# Mutating a nanobody against an ArsR-family regulator

The site on this ArsR-family transcriptional regulator from *Caenispirillum bisanense* mixes acidic glutamates and polar histidines with nonpolar leucines and alanines, spread over helices, loops and strands. A binder must cover the nonpolar surface while giving the neighboring polar groups suitable partners.

Target sequence: MSMTGDPQTQVMADRLAALGHPTRITIVEHLAHCPEGLAVTALQEALGIPLSTLSHHLVKLVHCGIVSQHRNGRTLLCRVEAGVLADVSSRLSPAARPPDGEA

Starting nanobody sequence: QVQLQESGGGLVQAGGSLRLSCAASRSISSMLYMNWYRQPPGMQRELVATITKKDNPYYADSVKGRFTISRDRARNTVYLQMNSLKPEDTGVYYCNALLRRRGSGTLVSYWGQGTQVTVSS

Here is the predicted structure of the unmutated complex.
Amino acid sequence: MSMTGDPQTQVMADRLAALGHPTRITIVEHLAHCPEGLAVTALQEALGIPLSTLSHHLVKLVHCGIVSQHRNGRTLLCRVEAGVLADVSSRLSPAARPPDGEA
Amino acid sequence: QVQLQESGGGLVQAGGSLRLSCAASRSISSMLYMNWYRQPPGMQRELVATITKKDNPYYADSVKGRFTISRDRARNTVYLQMNSLKPEDTGVYYCNALLRRRGSGTLVSYWGQGTQVTVSS
Repeated sequence: MSMTGDPQTQVMADRLAALGHPTRITIVEHLAHCPEGLAVTALQEALGIPLSTLSHHLVKLVHCGIVSQHRNGRTLLCRVEAGVLADVSSRLSPAARPPDGEA
Repeated sequence: QVQLQESGGGLVQAGGSLRLSCAASRSISSMLYMNWYRQPPGMQRELVATITKKDNPYYADSVKGRFTISRDRARNTVYLQMNSLKPEDTGVYYCNALLRRRGSGTLVSYWGQGTQVTVSS
């Protein structure tokens, strides 16, 4: 078994690498609290960074599957993919108890 | 800590107008975003409008030119003025606010319970 032997471990590694930047952590924080989406321009205003800089970071988050973008007409919405943040948490931070209440 | 309460929904004929209100139980001056979402019957919830801390509005294209989001800071209320309503605008409308908690600096989001808007043809 290699160090990255299964594809799901590689996906997790790519996602963690993408989160290894303060701006990208901040982007994901905002989007996680707006799960049905947030306009890129509203996000850009709150972050106070140039749109080209935001786009650069969004491309990295989209590439690894943390964020998706959806065009609703002319409005570009960003959102965190469902379950992605929970997957990261559950793999790296074992729950205090097993599911279903059985030990 | 913050409770959001929507009001102003109802039944209206196509071409009519409604004004939704989202009243906050505490000051909303520190909010980062205040959003209106809607869930049409049998469909997923979708973003309708956002107003930012600087009072800049953003709209879904399907409502642009017909809907206006605004804020009354003195009343801690965000409004959604909906003009030229279409049957496609039918759904449950929810307000949502995101703000940074003082002290810890963590992000906190709050949701209203929703208000029904029904547009008849």

All structures and outcomes here come from computational prediction, and none is measured in an experiment. Residues are numbered sequentially along each chain, without an antibody numbering scheme. Mutations are always in the nanobody, and each variant is compared with the template, the best design up to that point.

## Tyr33 to Asn and Val108 to Ile

Tyr33, in CDR1, hydrogen-bonds to target His30 and lies against His30, Leu38, Ala42, Leu43 and Ala46. Val108, in CDR3, only grazes target His33. With Asn and Ile in their places, the variant is predicted to bind far worse and has no reliable docked structure. Losing the ring is the likelier cause, although the mutations are not separated here.

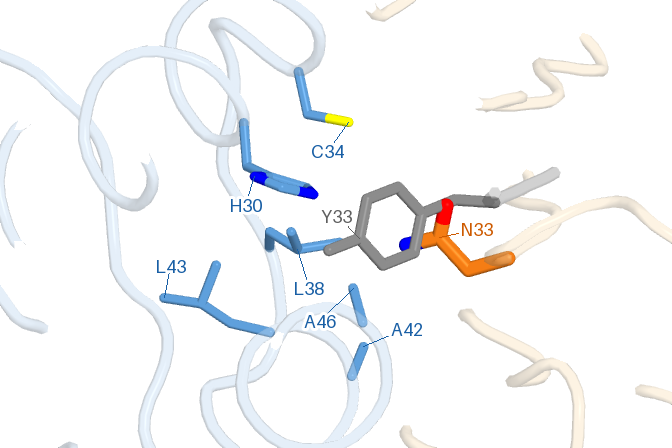
Tyr33 to Asn, with the old side chain in gray, the new one in orange, and target His30, Cys34, Leu38, Ala42, Leu43 and Ala46 in blue. Each close-up shows one of several predicted models, with close polar atoms joined by dashes; the text counts only contacts that most of the models share.

## Tyr33 to Trp

The same tyrosine, set between target His30 and the nonpolar patch, now becomes Trp. Predicted binding is far worse, again without a dependable placement on the target. An aromatic ring alone is evidently not enough: the indole may be too bulky, and it lacks the hydroxyl.

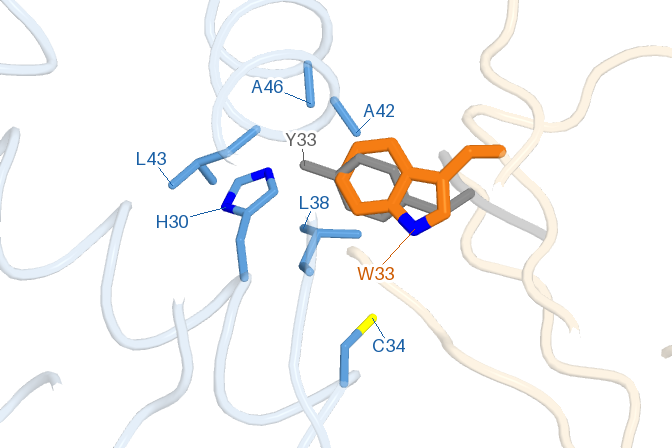
Tyr33 to Trp beside target His30, Leu38, Ala42 and Ala46.

## Lys53 to Glu

Lys53, in CDR2, has no consistent contact with the target. Reversing its charge gives a variant that is predicted to bind better and becomes the template. Glu53 only brushes target Glu45, a like charge, so the contacts do not explain the gain.

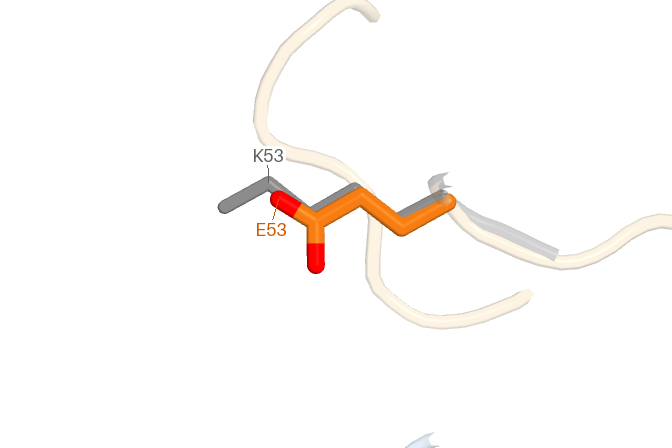
Lys53 to Glu, with no target residue close enough to draw.

## Leu32 to Met

Leu32, in CDR1, makes marginal contact with target His30. The Met variant is predicted to bind worse. Met32 rests more fully against His30, while the nanobody's Tyr33 loses contact with target Leu43. Leucine's branched shape may support this loop better than a flexible methionine does.

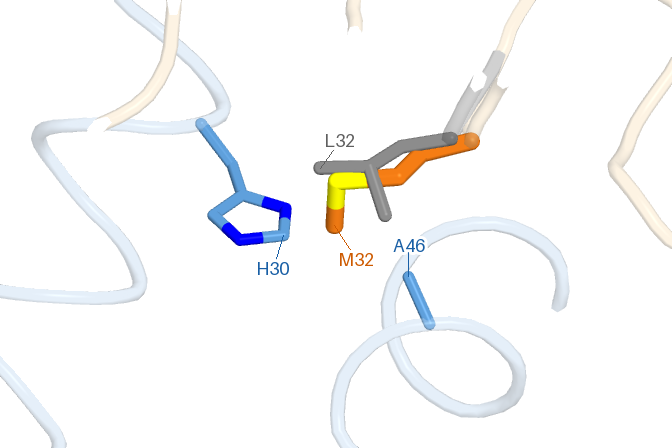
Leu32 to Met near target His30 and Ala46.

## Leu98 to Val

Leu98, in CDR3, lies against target His33. Shortening it to Val improves predicted binding, and the mutation is carried forward. Val98 keeps that contact, and the backbone of the nanobody's Leu107 gains a hydrogen bond to target Glu29. The smaller side chain may let CDR3 settle more favorably. Tyr33 again loses target Leu43, so that contact seems dispensable.

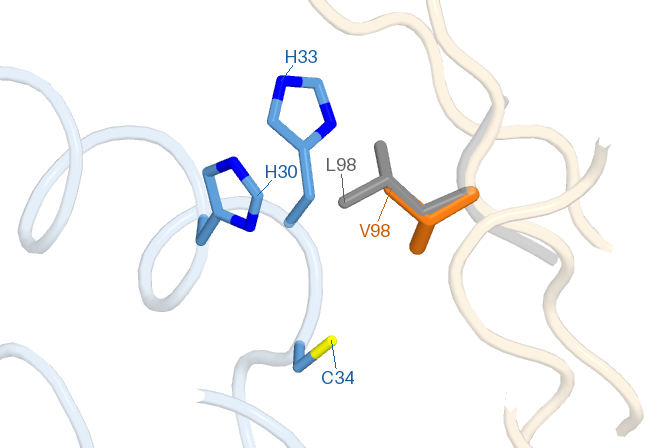
Leu98 to Val near target His30, His33 and Cys34.

## Tyr33 to Leu

In this template, Tyr33 hydrogen-bonds to target His30 and also contacts Cys34, Leu38, Ala42 and Ala46. With Leu here, the nanobody is predicted to bind worse. Leu33 retains only target Leu38, the bond from Leu107 to target Glu29 disappears, and the nanobody's Lys64 comes near the like-charged target Arg74. Leucine probably supplies some nonpolar contact without the reach or hydrogen bonding of tyrosine.

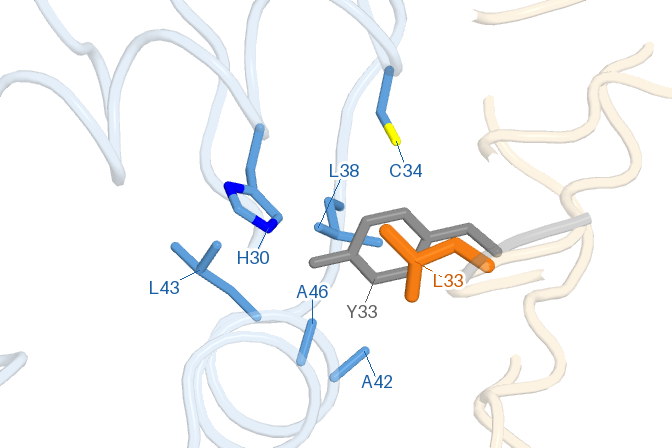
Tyr33 to Leu among target His30, Cys34, Leu38, Ala42 and Ala46.

## Thr106 to Asn and Leu107 to Phe

In CDR3, Thr106 skims target Glu29, while Leu107 lies across Glu29, His30 and His33 and bonds to Glu29 through its backbone. Changing them to Asn and Phe makes predicted binding worse. Both new residues keep the same partners, so the contacts offer no explanation, and neither mutation can be singled out.

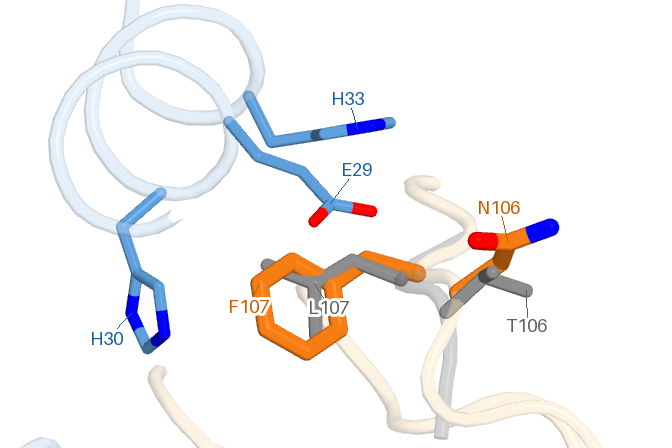
Leu107 to Phe and Thr106 to Asn beside target Glu29, His30 and His33.

## Tyr59 to Arg

Tyr59, in CDR2, has no persistent target contact in this template. The Arg variant is predicted to bind about as well and is not retained. Arg59 finds no lasting partner either, which probably explains why the added charge matters little.

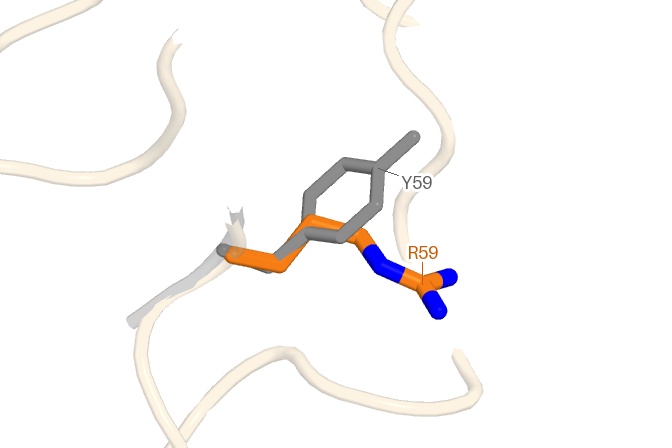
Tyr59 to Arg, with no target residue near enough to show.

## Thr52 to His

Thr52, in CDR2, fits against target Ala42 and Glu45 and hydrogen-bonds to Glu45. Replacing it with His leads to worse predicted binding. His52 preserves the bond and the contact with Glu45 but loses Ala42, and the nanobody's Lys54 no longer rests on Glu45. The ring seems to fit this space less well than the compact threonine.

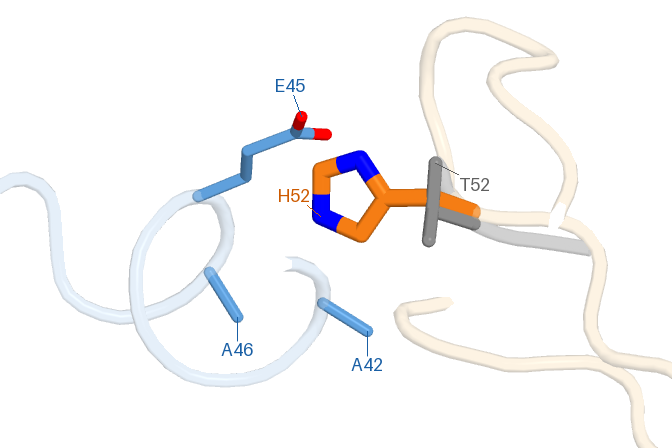
Thr52 to His near target Ala42, Glu45 and Ala46.

## Tyr33 to Val

Tyr33, which spans target His30, Cys34, Leu38, Ala42 and Ala46, is shortened to Val. The variant is predicted to bind far worse. Val33 scarcely reaches target Cys34 and Leu38, the hydrogen bond is gone, and framework Arg45 loses contact with target Glu36. Valine likely leaves unfilled much of the space that tyrosine occupies.

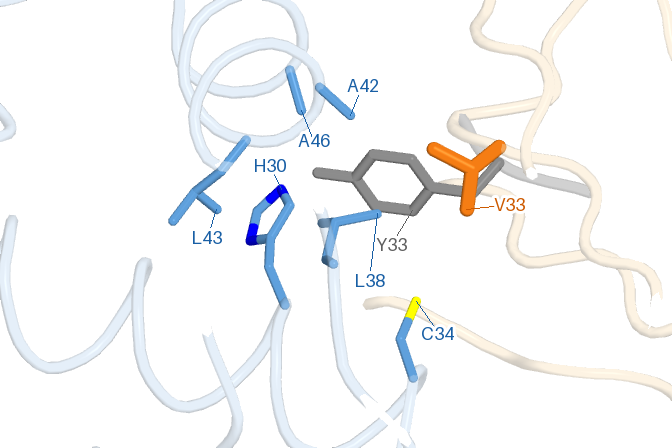
Tyr33 to Val beside target His30, Cys34, Leu38, Ala42 and Ala46.

## Thr106 to His

Thr106, in light contact with target Glu29, is changed to His on its own. Predicted binding is essentially unchanged, and the template stands. His106 touches Glu29 just as lightly, consistent with a position at the rim of the interface.

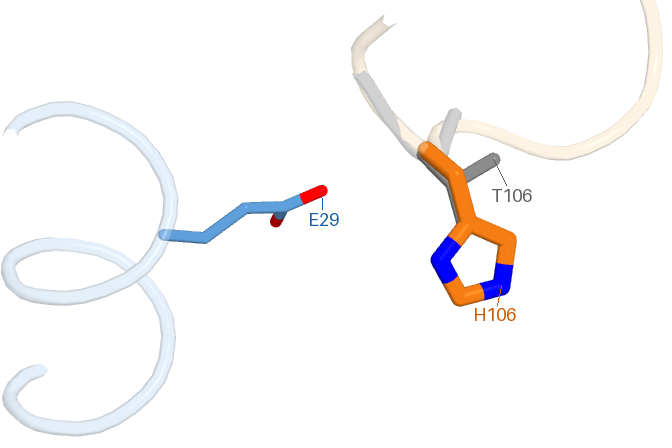
Thr106 to His near target Glu29.

## Thr52 to Asn

Thr52, with its hydrogen bond to target Glu45 and close fit against Ala42 and Glu45, becomes Asn. This variant is predicted to bind worse. Asn52 keeps the bond but loses the close fit. Since both Asn and His bond to Glu45 yet lose Ala42, threonine's advantage probably lies in its branched shape and methyl group.

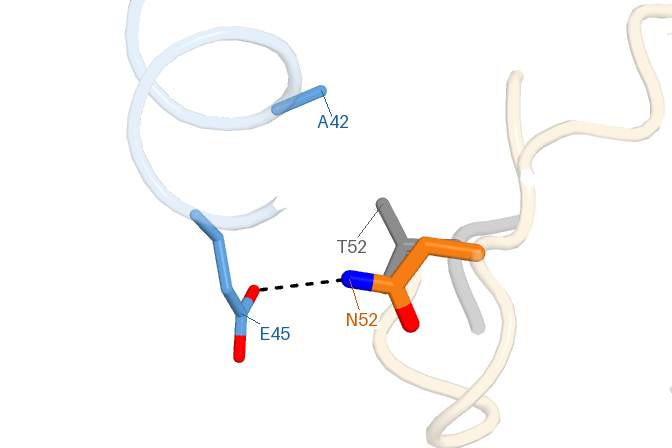
Thr52 to Asn near target Ala42 and Glu45.

## Thr106 to Tyr

Thr106, at the edge of target Glu29, is next enlarged to Tyr. The prediction shows no clear change in binding, so Thr stays. Even this large ring makes only glancing contact with Glu29, suggesting that the position has spare room but little to gain.

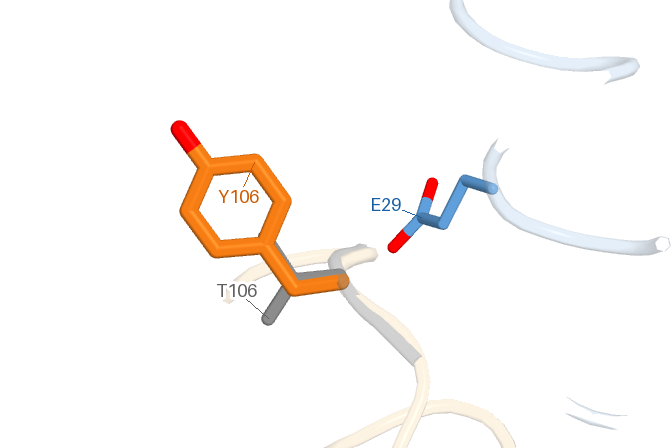
Thr106 to Tyr near target Glu29.

## Asn56 to Pro and Arg100 to Leu

Asn56, in CDR2, hydrogen-bonds to target Glu45, and Arg100, in CDR3, lightly touches target His30 and Ala46. The variant with Pro56 and Leu100 is predicted to bind far worse. Neither new residue holds a target contact. Thr52 loses its close fit against target Glu45, and Leu107 loses its bond to target Glu29. The Glu53 backbone gains a bond to Glu45, but the nanobody's Asp55 brings a like charge near it. Proline cannot donate a hydrogen bond and may distort CDR2, though the loss of Arg100 could also contribute.

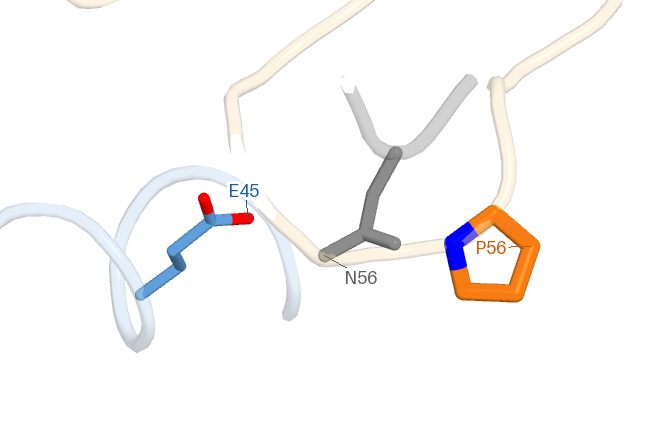
Asn56 to Pro near target Glu45.

## Tyr58 to Phe and Asn96 to Pro

In this template, Tyr58 of CDR2 rests on target Ala39, and Asn96 of CDR3 grazes target His33. With Phe and Pro in their places, the design is predicted to bind better and becomes the template. Phe58 contacts target Ala39, Asn72, Thr75 and Leu77, and the Tyr59 backbone gains a hydrogen bond to target Asn72. Pro96 has no stable contact, while the nanobody's Ser109 and Trp111 lose their fit against target His33 and Pro35, respectively. Removing the hydroxyl may let the ring settle against the target's strands, but proline could also act through CDR3 shape, so the credit belongs to the pair.

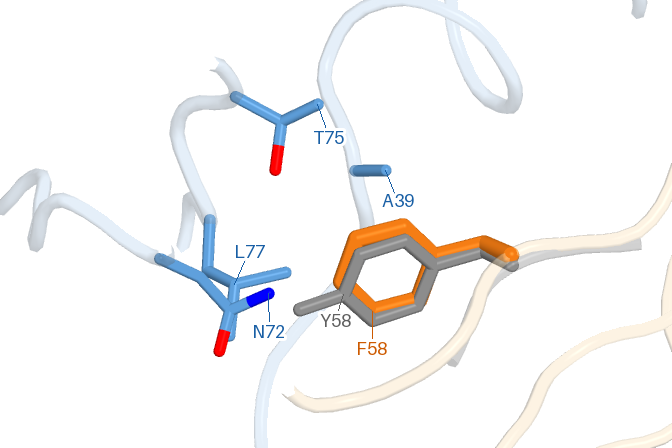
Tyr58 to Phe beside target Ala39, Asn72, Thr75 and Leu77.

## Val108 to Ala

Val108 has only slight contact with target His33. Trimming it to Ala leaves predicted binding about the same, and the mutation is not kept. Ala108 makes a similarly faint contact, so this side chain appears to contribute little.

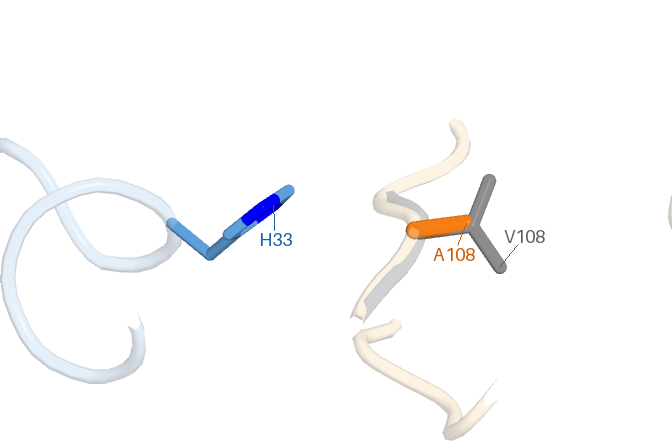
Val108 to Ala near target His33.

## Leu32 to Thr

Leu32 now sits at the margin of target His30 and Ala46. With Thr here, the nanobody is predicted to bind worse. Thr32 has no sustained target contact. Because Met adds contact and also fares worse, leucine's value may lie in how it shapes CDR1 next to Tyr33.

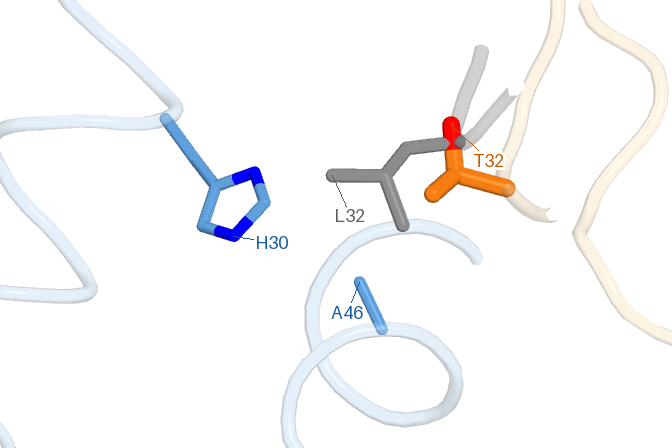
Leu32 to Thr near target His30 and Ala46.

## Leu107 to Pro

Leu107 covers target Glu29, His30 and His33, with a backbone hydrogen bond to Glu29. The Pro variant is predicted to bind about equally well, and the template stays. Pro107 covers the same residues, but, lacking a backbone NH, gives up the bond to Glu29, and its backbone bonds to His33 instead. The nanobody's Leu32, Ser109 and Trp111 also settle against target His30, His33 and Pro35, respectively. These gains may offset the loss.

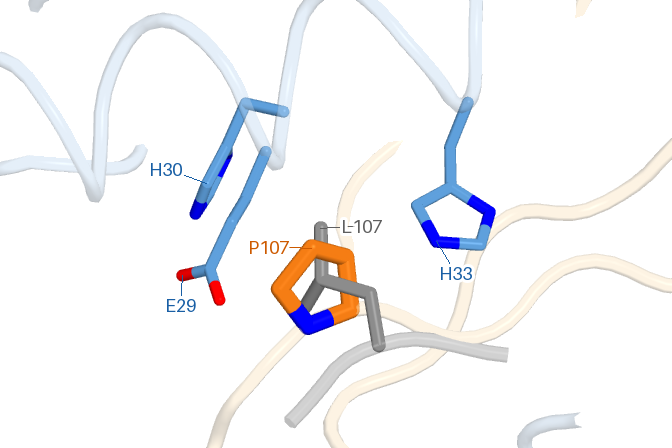
Leu107 to Pro beside target Glu29, His30 and His33.

## The best design

The best design carries Lys53 to Glu, Tyr58 to Phe, Asn96 to Pro and Leu98 to Val. It is predicted to bind far better than the starting nanobody, with a confidently modelled interface.

Final sequence: QVQLQESGGGLVQAGGSLRLSCAASRSISSMLYMNWYRQPPGMQRELVATITEKDNPFYADSVKGRFTISRDRARNTVYLQMNSLKPEDTGVYYCPAVLRRRGSGTLVSYWGQGTQVTVSS

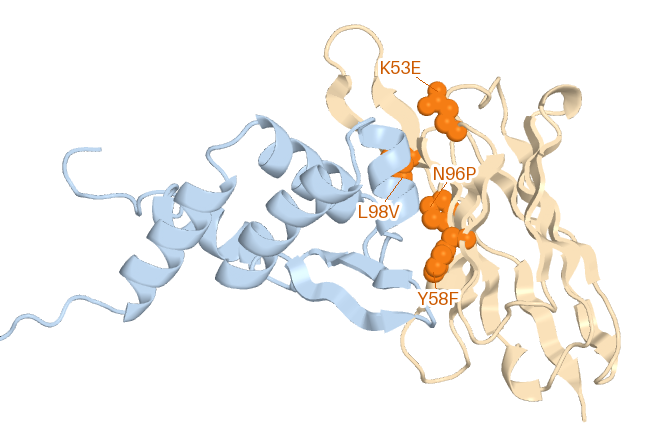
The final complex, with the target in pale blue, the nanobody in pale orange, and the side chains that differ from the start as orange spheres.

## What the predictions favor

The strongest preference is for Tyr at nanobody position 33, where it bonds to target His30 and covers the patch around Leu38, Ala42 and Ala46. Leu suits position 32 beside it. Around target Glu45, the predictions favor the compact Thr52, with Asn56 as a further hydrogen-bond donor. Glu is preferred to Lys at 53, for unclear reasons.

Phe58, tested only together with Pro96, provides a nonpolar ring against the target's strands, while Tyr59 and Asp61 bond to target Asn72. In CDR3, the small, nonpolar Val98 suits target His33, and either Leu or Pro at 107 covers target Glu29, His30 and His33. Framework Tyr37, Arg45 and Leu47 surround target Glu36, with Arg45 forming a salt bridge, though none of them is varied.

Positions 59, 106 and 108 tolerate the single mutations tried. The predictions argue against smaller or bulkier residues at 33, Met or Thr at 32, and donors at 52 that give up target Ala42. They also disfavor Pro56 paired with Leu100, and Asn106 paired with Phe107.